Interviewer: This site on a HigA family addiction module antidote protein mixes glutamates, arginines and hydrophobic side chains. How does a minibinder accommodate all three?

The target sequence is MTKPRIRTHPGEVLLEEFMRPLALSANALARDLAVPPNRITAIINPVAPRSITPDTALRLSRYFGTTPEFWMNLQAAHDLSKAQAESAERIAAEVQPRAA

The starting binder, 81 residues long, is MISEEEFYEIVLKYLKEFFKEYEAPDVEEFLKFAKNSELFEALAKRLYERFKNGELPSEAELKRRIEIISDALEAEYESAQ

Designer: Mainly through helices 3 and 4, which meet the target's acidic Glu12, Glu16 and Glu17, a loop bearing Arg5 and Arg7, and a nonpolar patch around Phe70. All structures and binding outcomes here are computed, not measured.

Interviewer: Each variant builds on the best design so far. What do Leu39Phe and Ala75Phe do together?

Designer: Predicted binding is weaker, so the starting design stays. The binder's Leu39, in helix 3, rests against target Phe70, while its Ala75, in helix 4, meets target Phe70, Asn73 and Leu74. Two added rings may crowd this patch, but the variant cannot be placed reliably on the target, and neither substitution can be blamed alone.

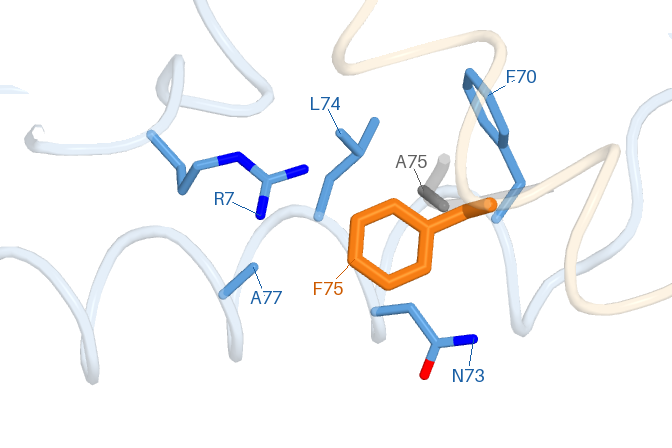
Ala75Phe near target Phe70, Asn73 and Leu74, with the old side chain gray, the new one orange and target residues blue. Throughout, dashed lines are the polar contacts of just the one model drawn; the discussion ignores those that don't recur across predictions.

Interviewer: What about Leu43Met, in helix 3?

Designer: It is predicted to strengthen binding greatly and is carried forward. Both side chains lie against target Glu17, and the binder's Glu23 loses touch with target Met1. Flexible, unbranched methionine may fit more comfortably, but the contacts do not explain so large a gain.

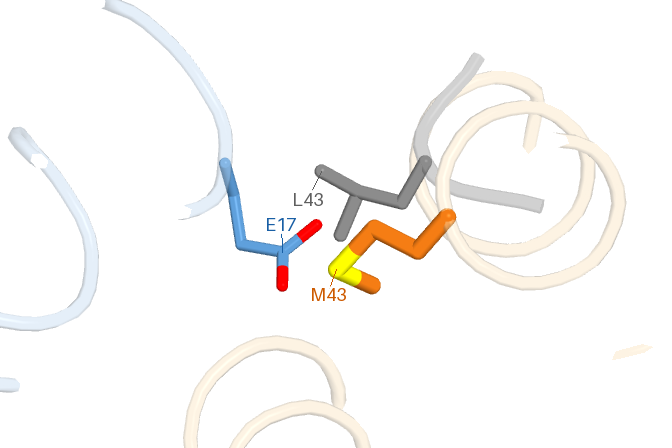
Leu43Met beside target Glu17.

Interviewer: And Ala75Pro with Glu76Gln, in helix 4?

Designer: The pair is predicted to be damaging and is dropped. Position 76 touches target Phe70 either way. Proline at 75 keeps target Asn73 and Leu74 but loses Phe70. Lacking an amide hydrogen, it may also disturb the helix, though its effect cannot be separated from its neighbor's.

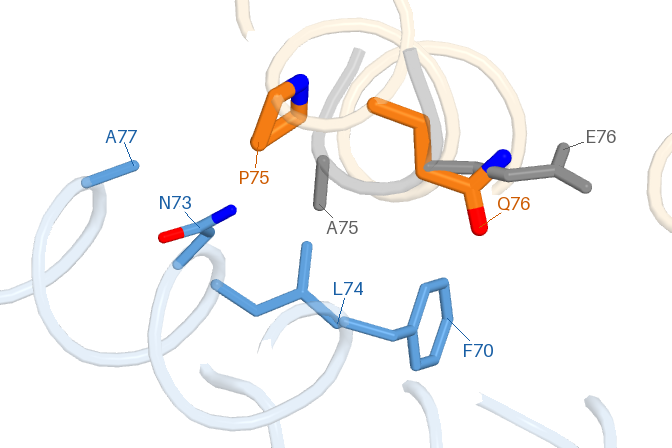
Ala75Pro and Glu76Gln with target Phe70, Asn73 and Leu74.

Interviewer: How does Arg46Leu, in helix 3, fare?

Designer: It is predicted to weaken binding, so arginine stays. The binder's Arg46 forms a salt bridge with target Glu17, hydrogen-bonds to that residue's backbone and leans on target Pro21. Leucine retains only the proline contact, suggesting that polar bonding matters here.

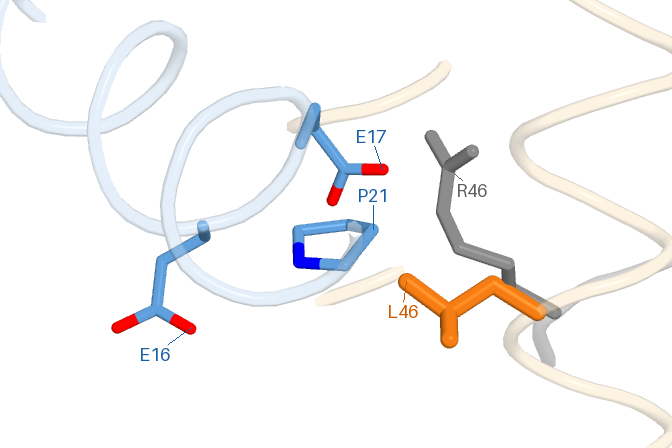
Arg46Leu beside target Glu16, Glu17 and Pro21.

Interviewer: What happens with Ile68Leu, in helix 4?

Designer: Predicted binding is stronger, making this the best design so far. Isoleucine touches target Glu12 and Glu17, and leucine adds Thr8 and Val13. Moving the branch outward probably improves the fit, although isoleucine also reaches those residues in the starting design, so reach alone is an incomplete explanation.

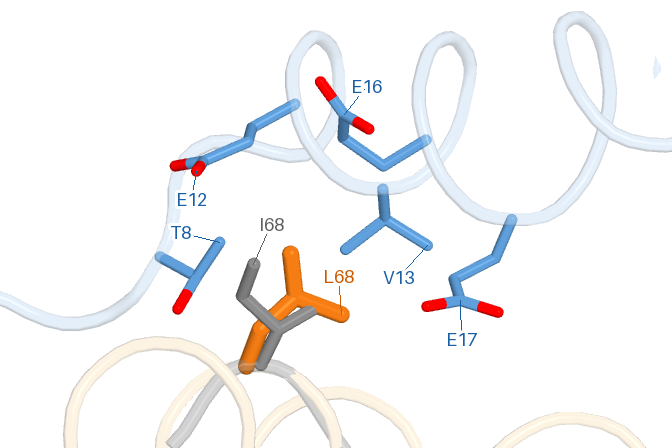
Ile68Leu among target Thr8, Glu12, Val13 and Glu17.

Interviewer: Suppose that helix takes Asp71Glu and Glu78Arg.

Designer: Together they are predicted to be very damaging, and neither is kept. Like aspartate, the binder's Glu71 pairs with target Arg5 and Arg7 and hydrogen-bonds to Thr8. Position 78 goes from grazing target Asn73 to resting against it. Elsewhere, binder Arg65 loses its salt bridge to target Glu16, but other contacts appear, so the cause is unclear.

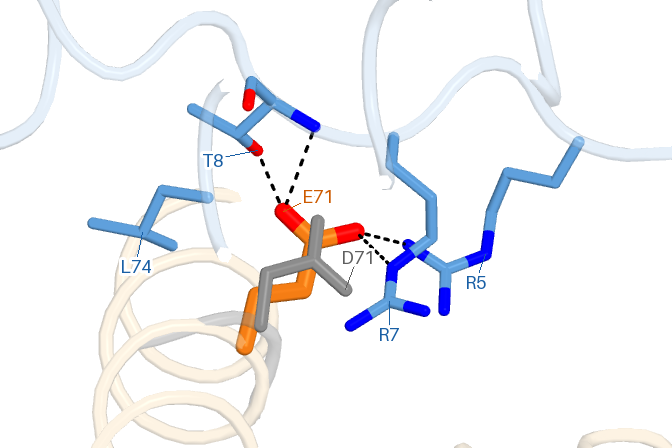
Asp71Glu with target Arg5, Arg7 and Thr8.

Interviewer: What does Leu68Arg do?

Designer: Predicted binding is much weaker, so leucine remains. Arginine keeps leucine's neighbors and adds salt bridges to target Glu12 and Glu17, while binder Arg65 loses its bridge to Glu16. The new pairings probably fail to repay the cost of stripping water from a bulky charged group beside target Val13.

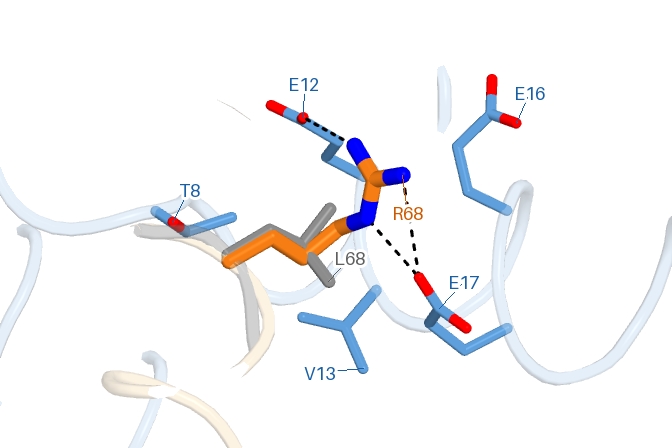
Leu68Arg among target Thr8, Glu12, Val13, Glu16 and Glu17.

Interviewer: And Leu39Glu, in helix 3?

Designer: It is predicted to weaken binding sharply and is discarded. Leucine lies against target Phe70, whereas glutamate touches Thr66 instead. The backbone hydrogen bond from binder Ala75 to target Asn73 also disappears. A carboxylate is presumably a poor substitute for hydrocarbon beside an aromatic ring.

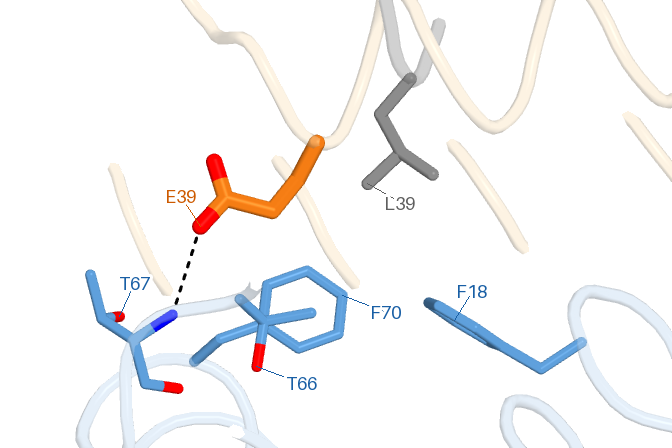
Leu39Glu near target Phe18, Thr66 and Phe70.

Interviewer: How about Val11Ala with Leu68Ile?

Designer: Predicted binding is weaker, and the pair is set aside. Binder position 11, in helix 1, has no consistent target contact with either side chain. Isoleucine at 68 keeps target Thr8 and Glu12 but gives up Val13 and Glu17. That fits the earlier preference for leucine, though alanine could also affect the binder's fold.

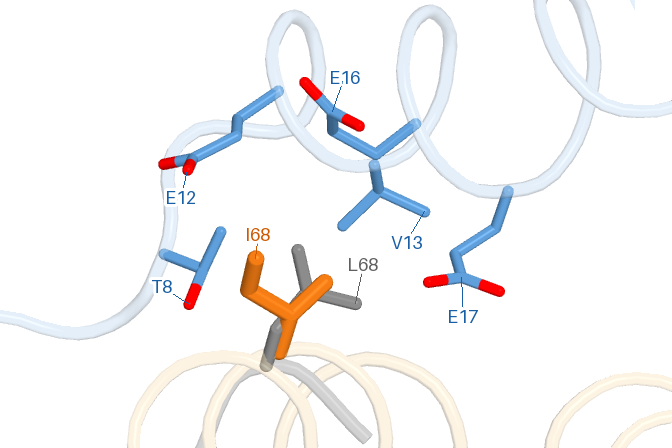
Leu68Ile with target Thr8, Glu12, Val13 and Glu17.

Interviewer: What comes of Arg46Met?

Designer: It is predicted to be severely damaging, so arginine again stays. Methionine touches target Glu17 and Pro21 but makes neither the salt bridge nor the backbone hydrogen bond. As with leucine here, nonpolar contact seems unable to replace polar bonding.

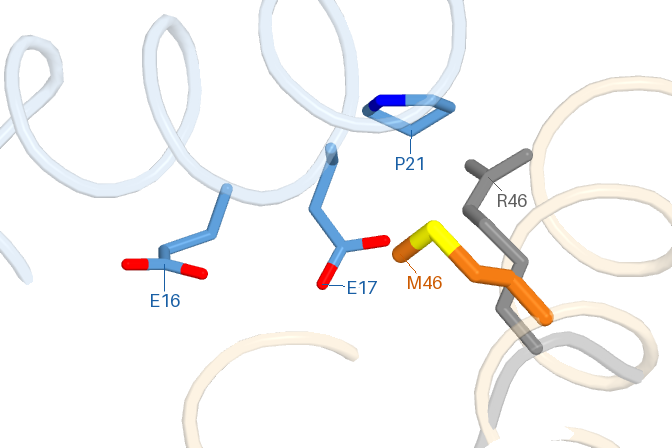
Arg46Met beside target Glu16, Glu17 and Pro21.

Interviewer: And Arg65Glu, in helix 4?

Designer: The reversal is predicted to weaken binding and is not adopted. Arginine forms salt bridges with target Glu12 and Glu16. Glutamate forfeits both and sits near target Glu17, probably exchanging attraction for repulsion.

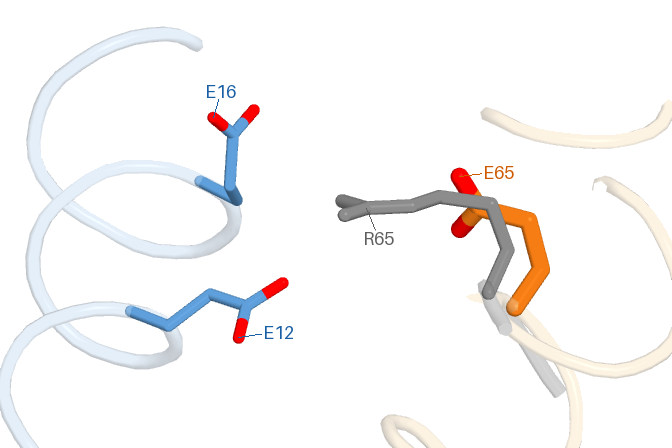
Arg65Glu with target Glu12 and Glu16.

Interviewer: What about Arg46Asn together with Glu74Asp?

Designer: The combination is predicted to be advantageous, and both join Met43 and Leu68 in the best design so far. Asparagine gives up the salt bridge but hydrogen-bonds to target Glu17 and the backbone of Glu16, still touching Pro21. In helix 4, the shorter Asp74 preserves the bridge to target Arg7. Binder Leu39 also gains target Phe18, although binder Arg50 approaches the similarly charged target Arg20. Hydrogen bonding may suffice at 46, but neither substitution earns the credit alone.

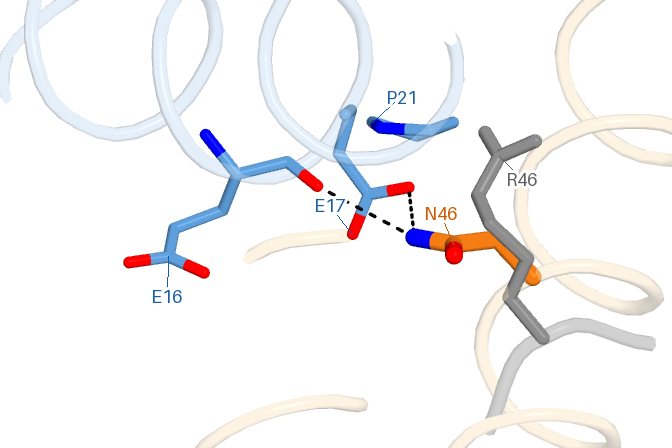
Arg46Asn beside target Glu16, Glu17 and Pro21.

Interviewer: How does Ala72Gly, in helix 4, fare?

Designer: Predicted binding is weaker, so alanine stays. Its methyl group nestles against target Val13 and Phe70, while glycine only brushes Phe70 and Leu74. Binder Leu39 also loses target Phe18, and binder Asn46 its bond to the Glu16 backbone. Glycine probably leaves a gap and loosens the helix.

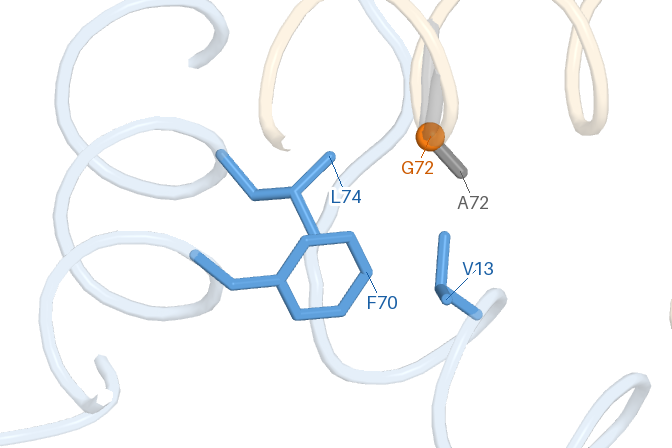
Ala72Gly near target Val13, Phe70 and Leu74.

Interviewer: Suppose Ala72Met comes with Asp74Gln.

Designer: That variant is predicted to weaken binding greatly and is dropped. Methionine keeps target Val13 and Phe70 and reaches Glu17, while binder Asn46 loses its hydrogen bonds to Glu16 and Glu17. Neutral glutamine merely grazes target Arg7, where aspartate forms a salt bridge. Crowding, the lost charge or both could be responsible.

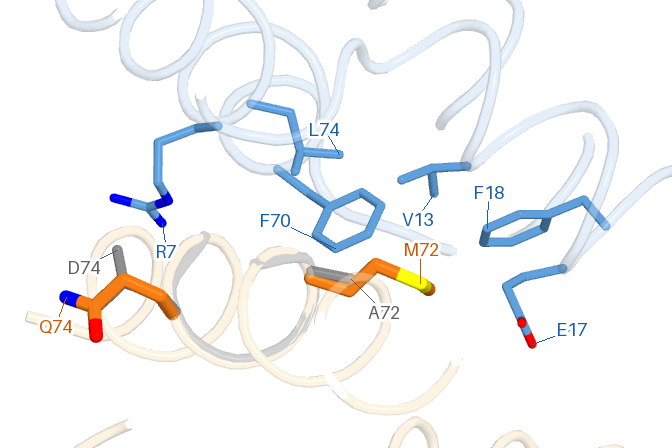
Ala72Met and Asp74Gln with target Arg7, Val13, Glu17 and Phe70.

Interviewer: And Arg64Tyr with Ala72Gly, both in helix 4?

Designer: They are predicted to be damaging, so neither is retained. Tyrosine trades arginine's salt bridge with target Glu12 for a hydrogen bond and close contact. Glycine again gives up the snug fit against target Val13 and Phe70. Since glycine alone weakens predicted binding, tyrosine's own effect is uncertain.

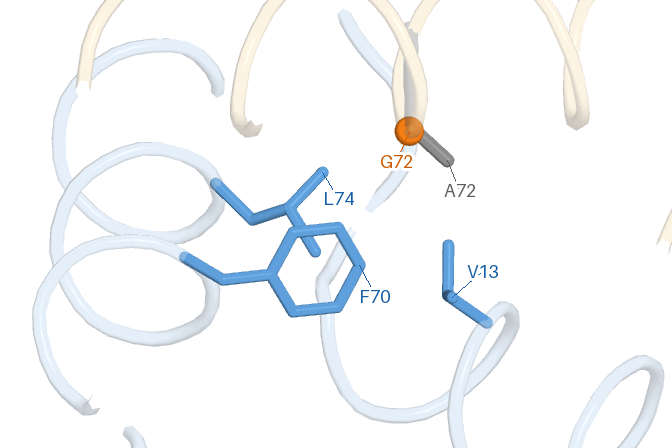
Ala72Gly with target Val13, Phe70 and Leu74.

Interviewer: What does Glu29Ala do, in helix 2?

Designer: It is predicted to be tolerated, with binding essentially unchanged, and is not carried forward. Neither side chain makes lasting contact with the target, which probably explains the indifference.

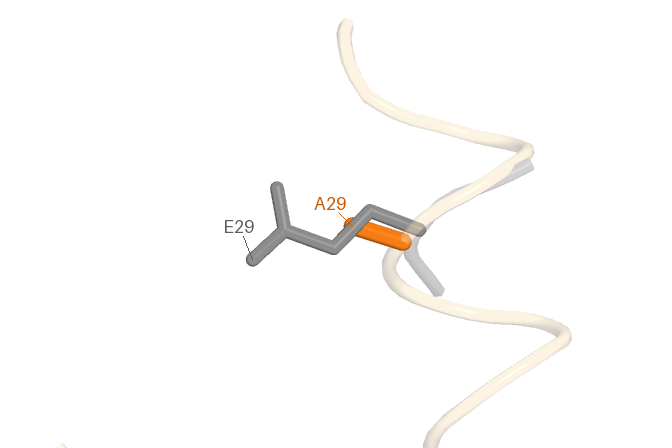
Glu29Ala, with no target residue near enough to draw.

Interviewer: How about Ala72Asp?

Designer: Predicted binding is far weaker, and alanine remains. Aspartate still touches target Val13 and Phe70, but that likely buries a charge against nonpolar groups. A new salt bridge between binder Glu21 and target Lys3 apparently does not compensate.

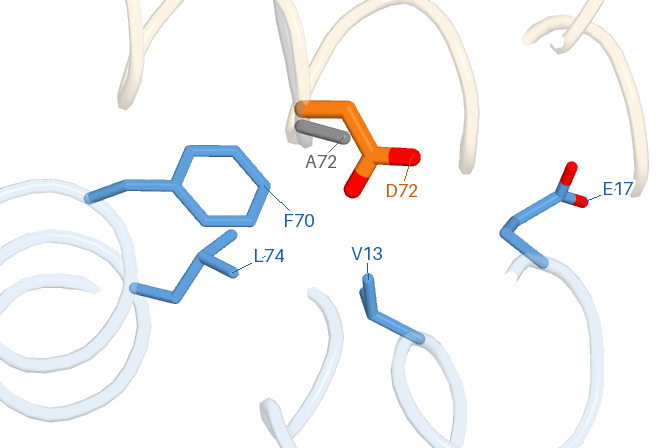
Ala72Asp among target Val13, Glu17, Phe70 and Leu74.

Interviewer: And Glu67Gly, in helix 4?

Designer: Predicted binding is about level, so the best design so far stands. Glutamate lies along target Arg5, while glycine hardly reaches Arg5 or Thr8. Binder Tyr22 picks up Arg5 and binder Glu23 pairs with target Arg7, though Leu39 loses target Phe18. The glutamate's contact may be dispensable, or these shifts may offset its loss.

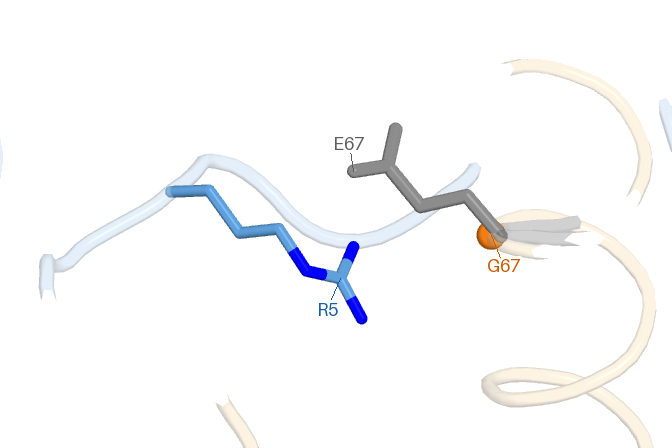
Glu67Gly beside target Arg5.

Interviewer: Which design is best overall?

Designer: The one carrying Leu43Met, Arg46Asn, Ile68Leu and Glu74Asp. Its predicted binding is far stronger than the starting design's, and its interface is modelled with confidence.

Its sequence is MISEEEFYEIVLKYLKEFFKEYEAPDVEEFLKFAKNSELFEAMAKNLYERFKNGELPSEAELKRRIELISDALDAEYESAQ

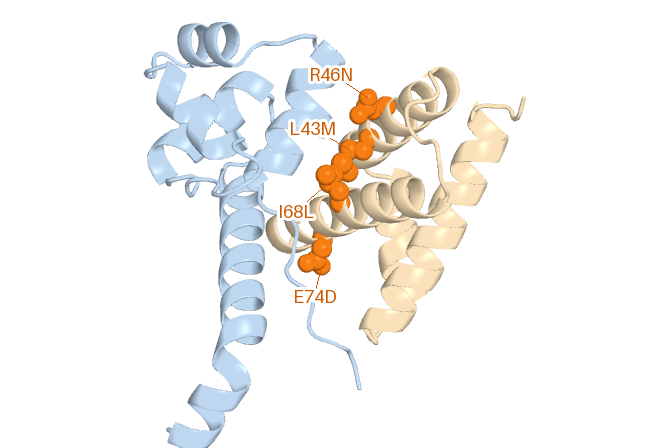
The whole final complex, with the target pale blue, the binder pale orange and side chains that differ from the start as orange spheres.

Interviewer: So what does this target want from a binder?

Designer: The predictions favor a closely fitted nonpolar center on helices 3 and 4: Leu39 against target Phe18 and Phe70, Met43 along target Glu17, Leu68 over target Thr8 and Val13, and small alanines at 72 and 75 beside target Phe70.

Around it, they favor complementary polar groups. Binder position 46 offers hydrogen bonds to target Glu16 and Glu17, the binder's Arg64 and Arg65 meet target Glu12 and Glu16, and its Asp71 and Asp74 meet target Arg5 and Arg7. Of those charged residues, only Arg65 is tested alone.

They disfavor glutamate at binder positions 39 and 65, arginine at 68, aspartate or glycine at 72, and nonpolar side chains at 46. Charges appear best kept out of the nonpolar center, even where they could add salt bridges.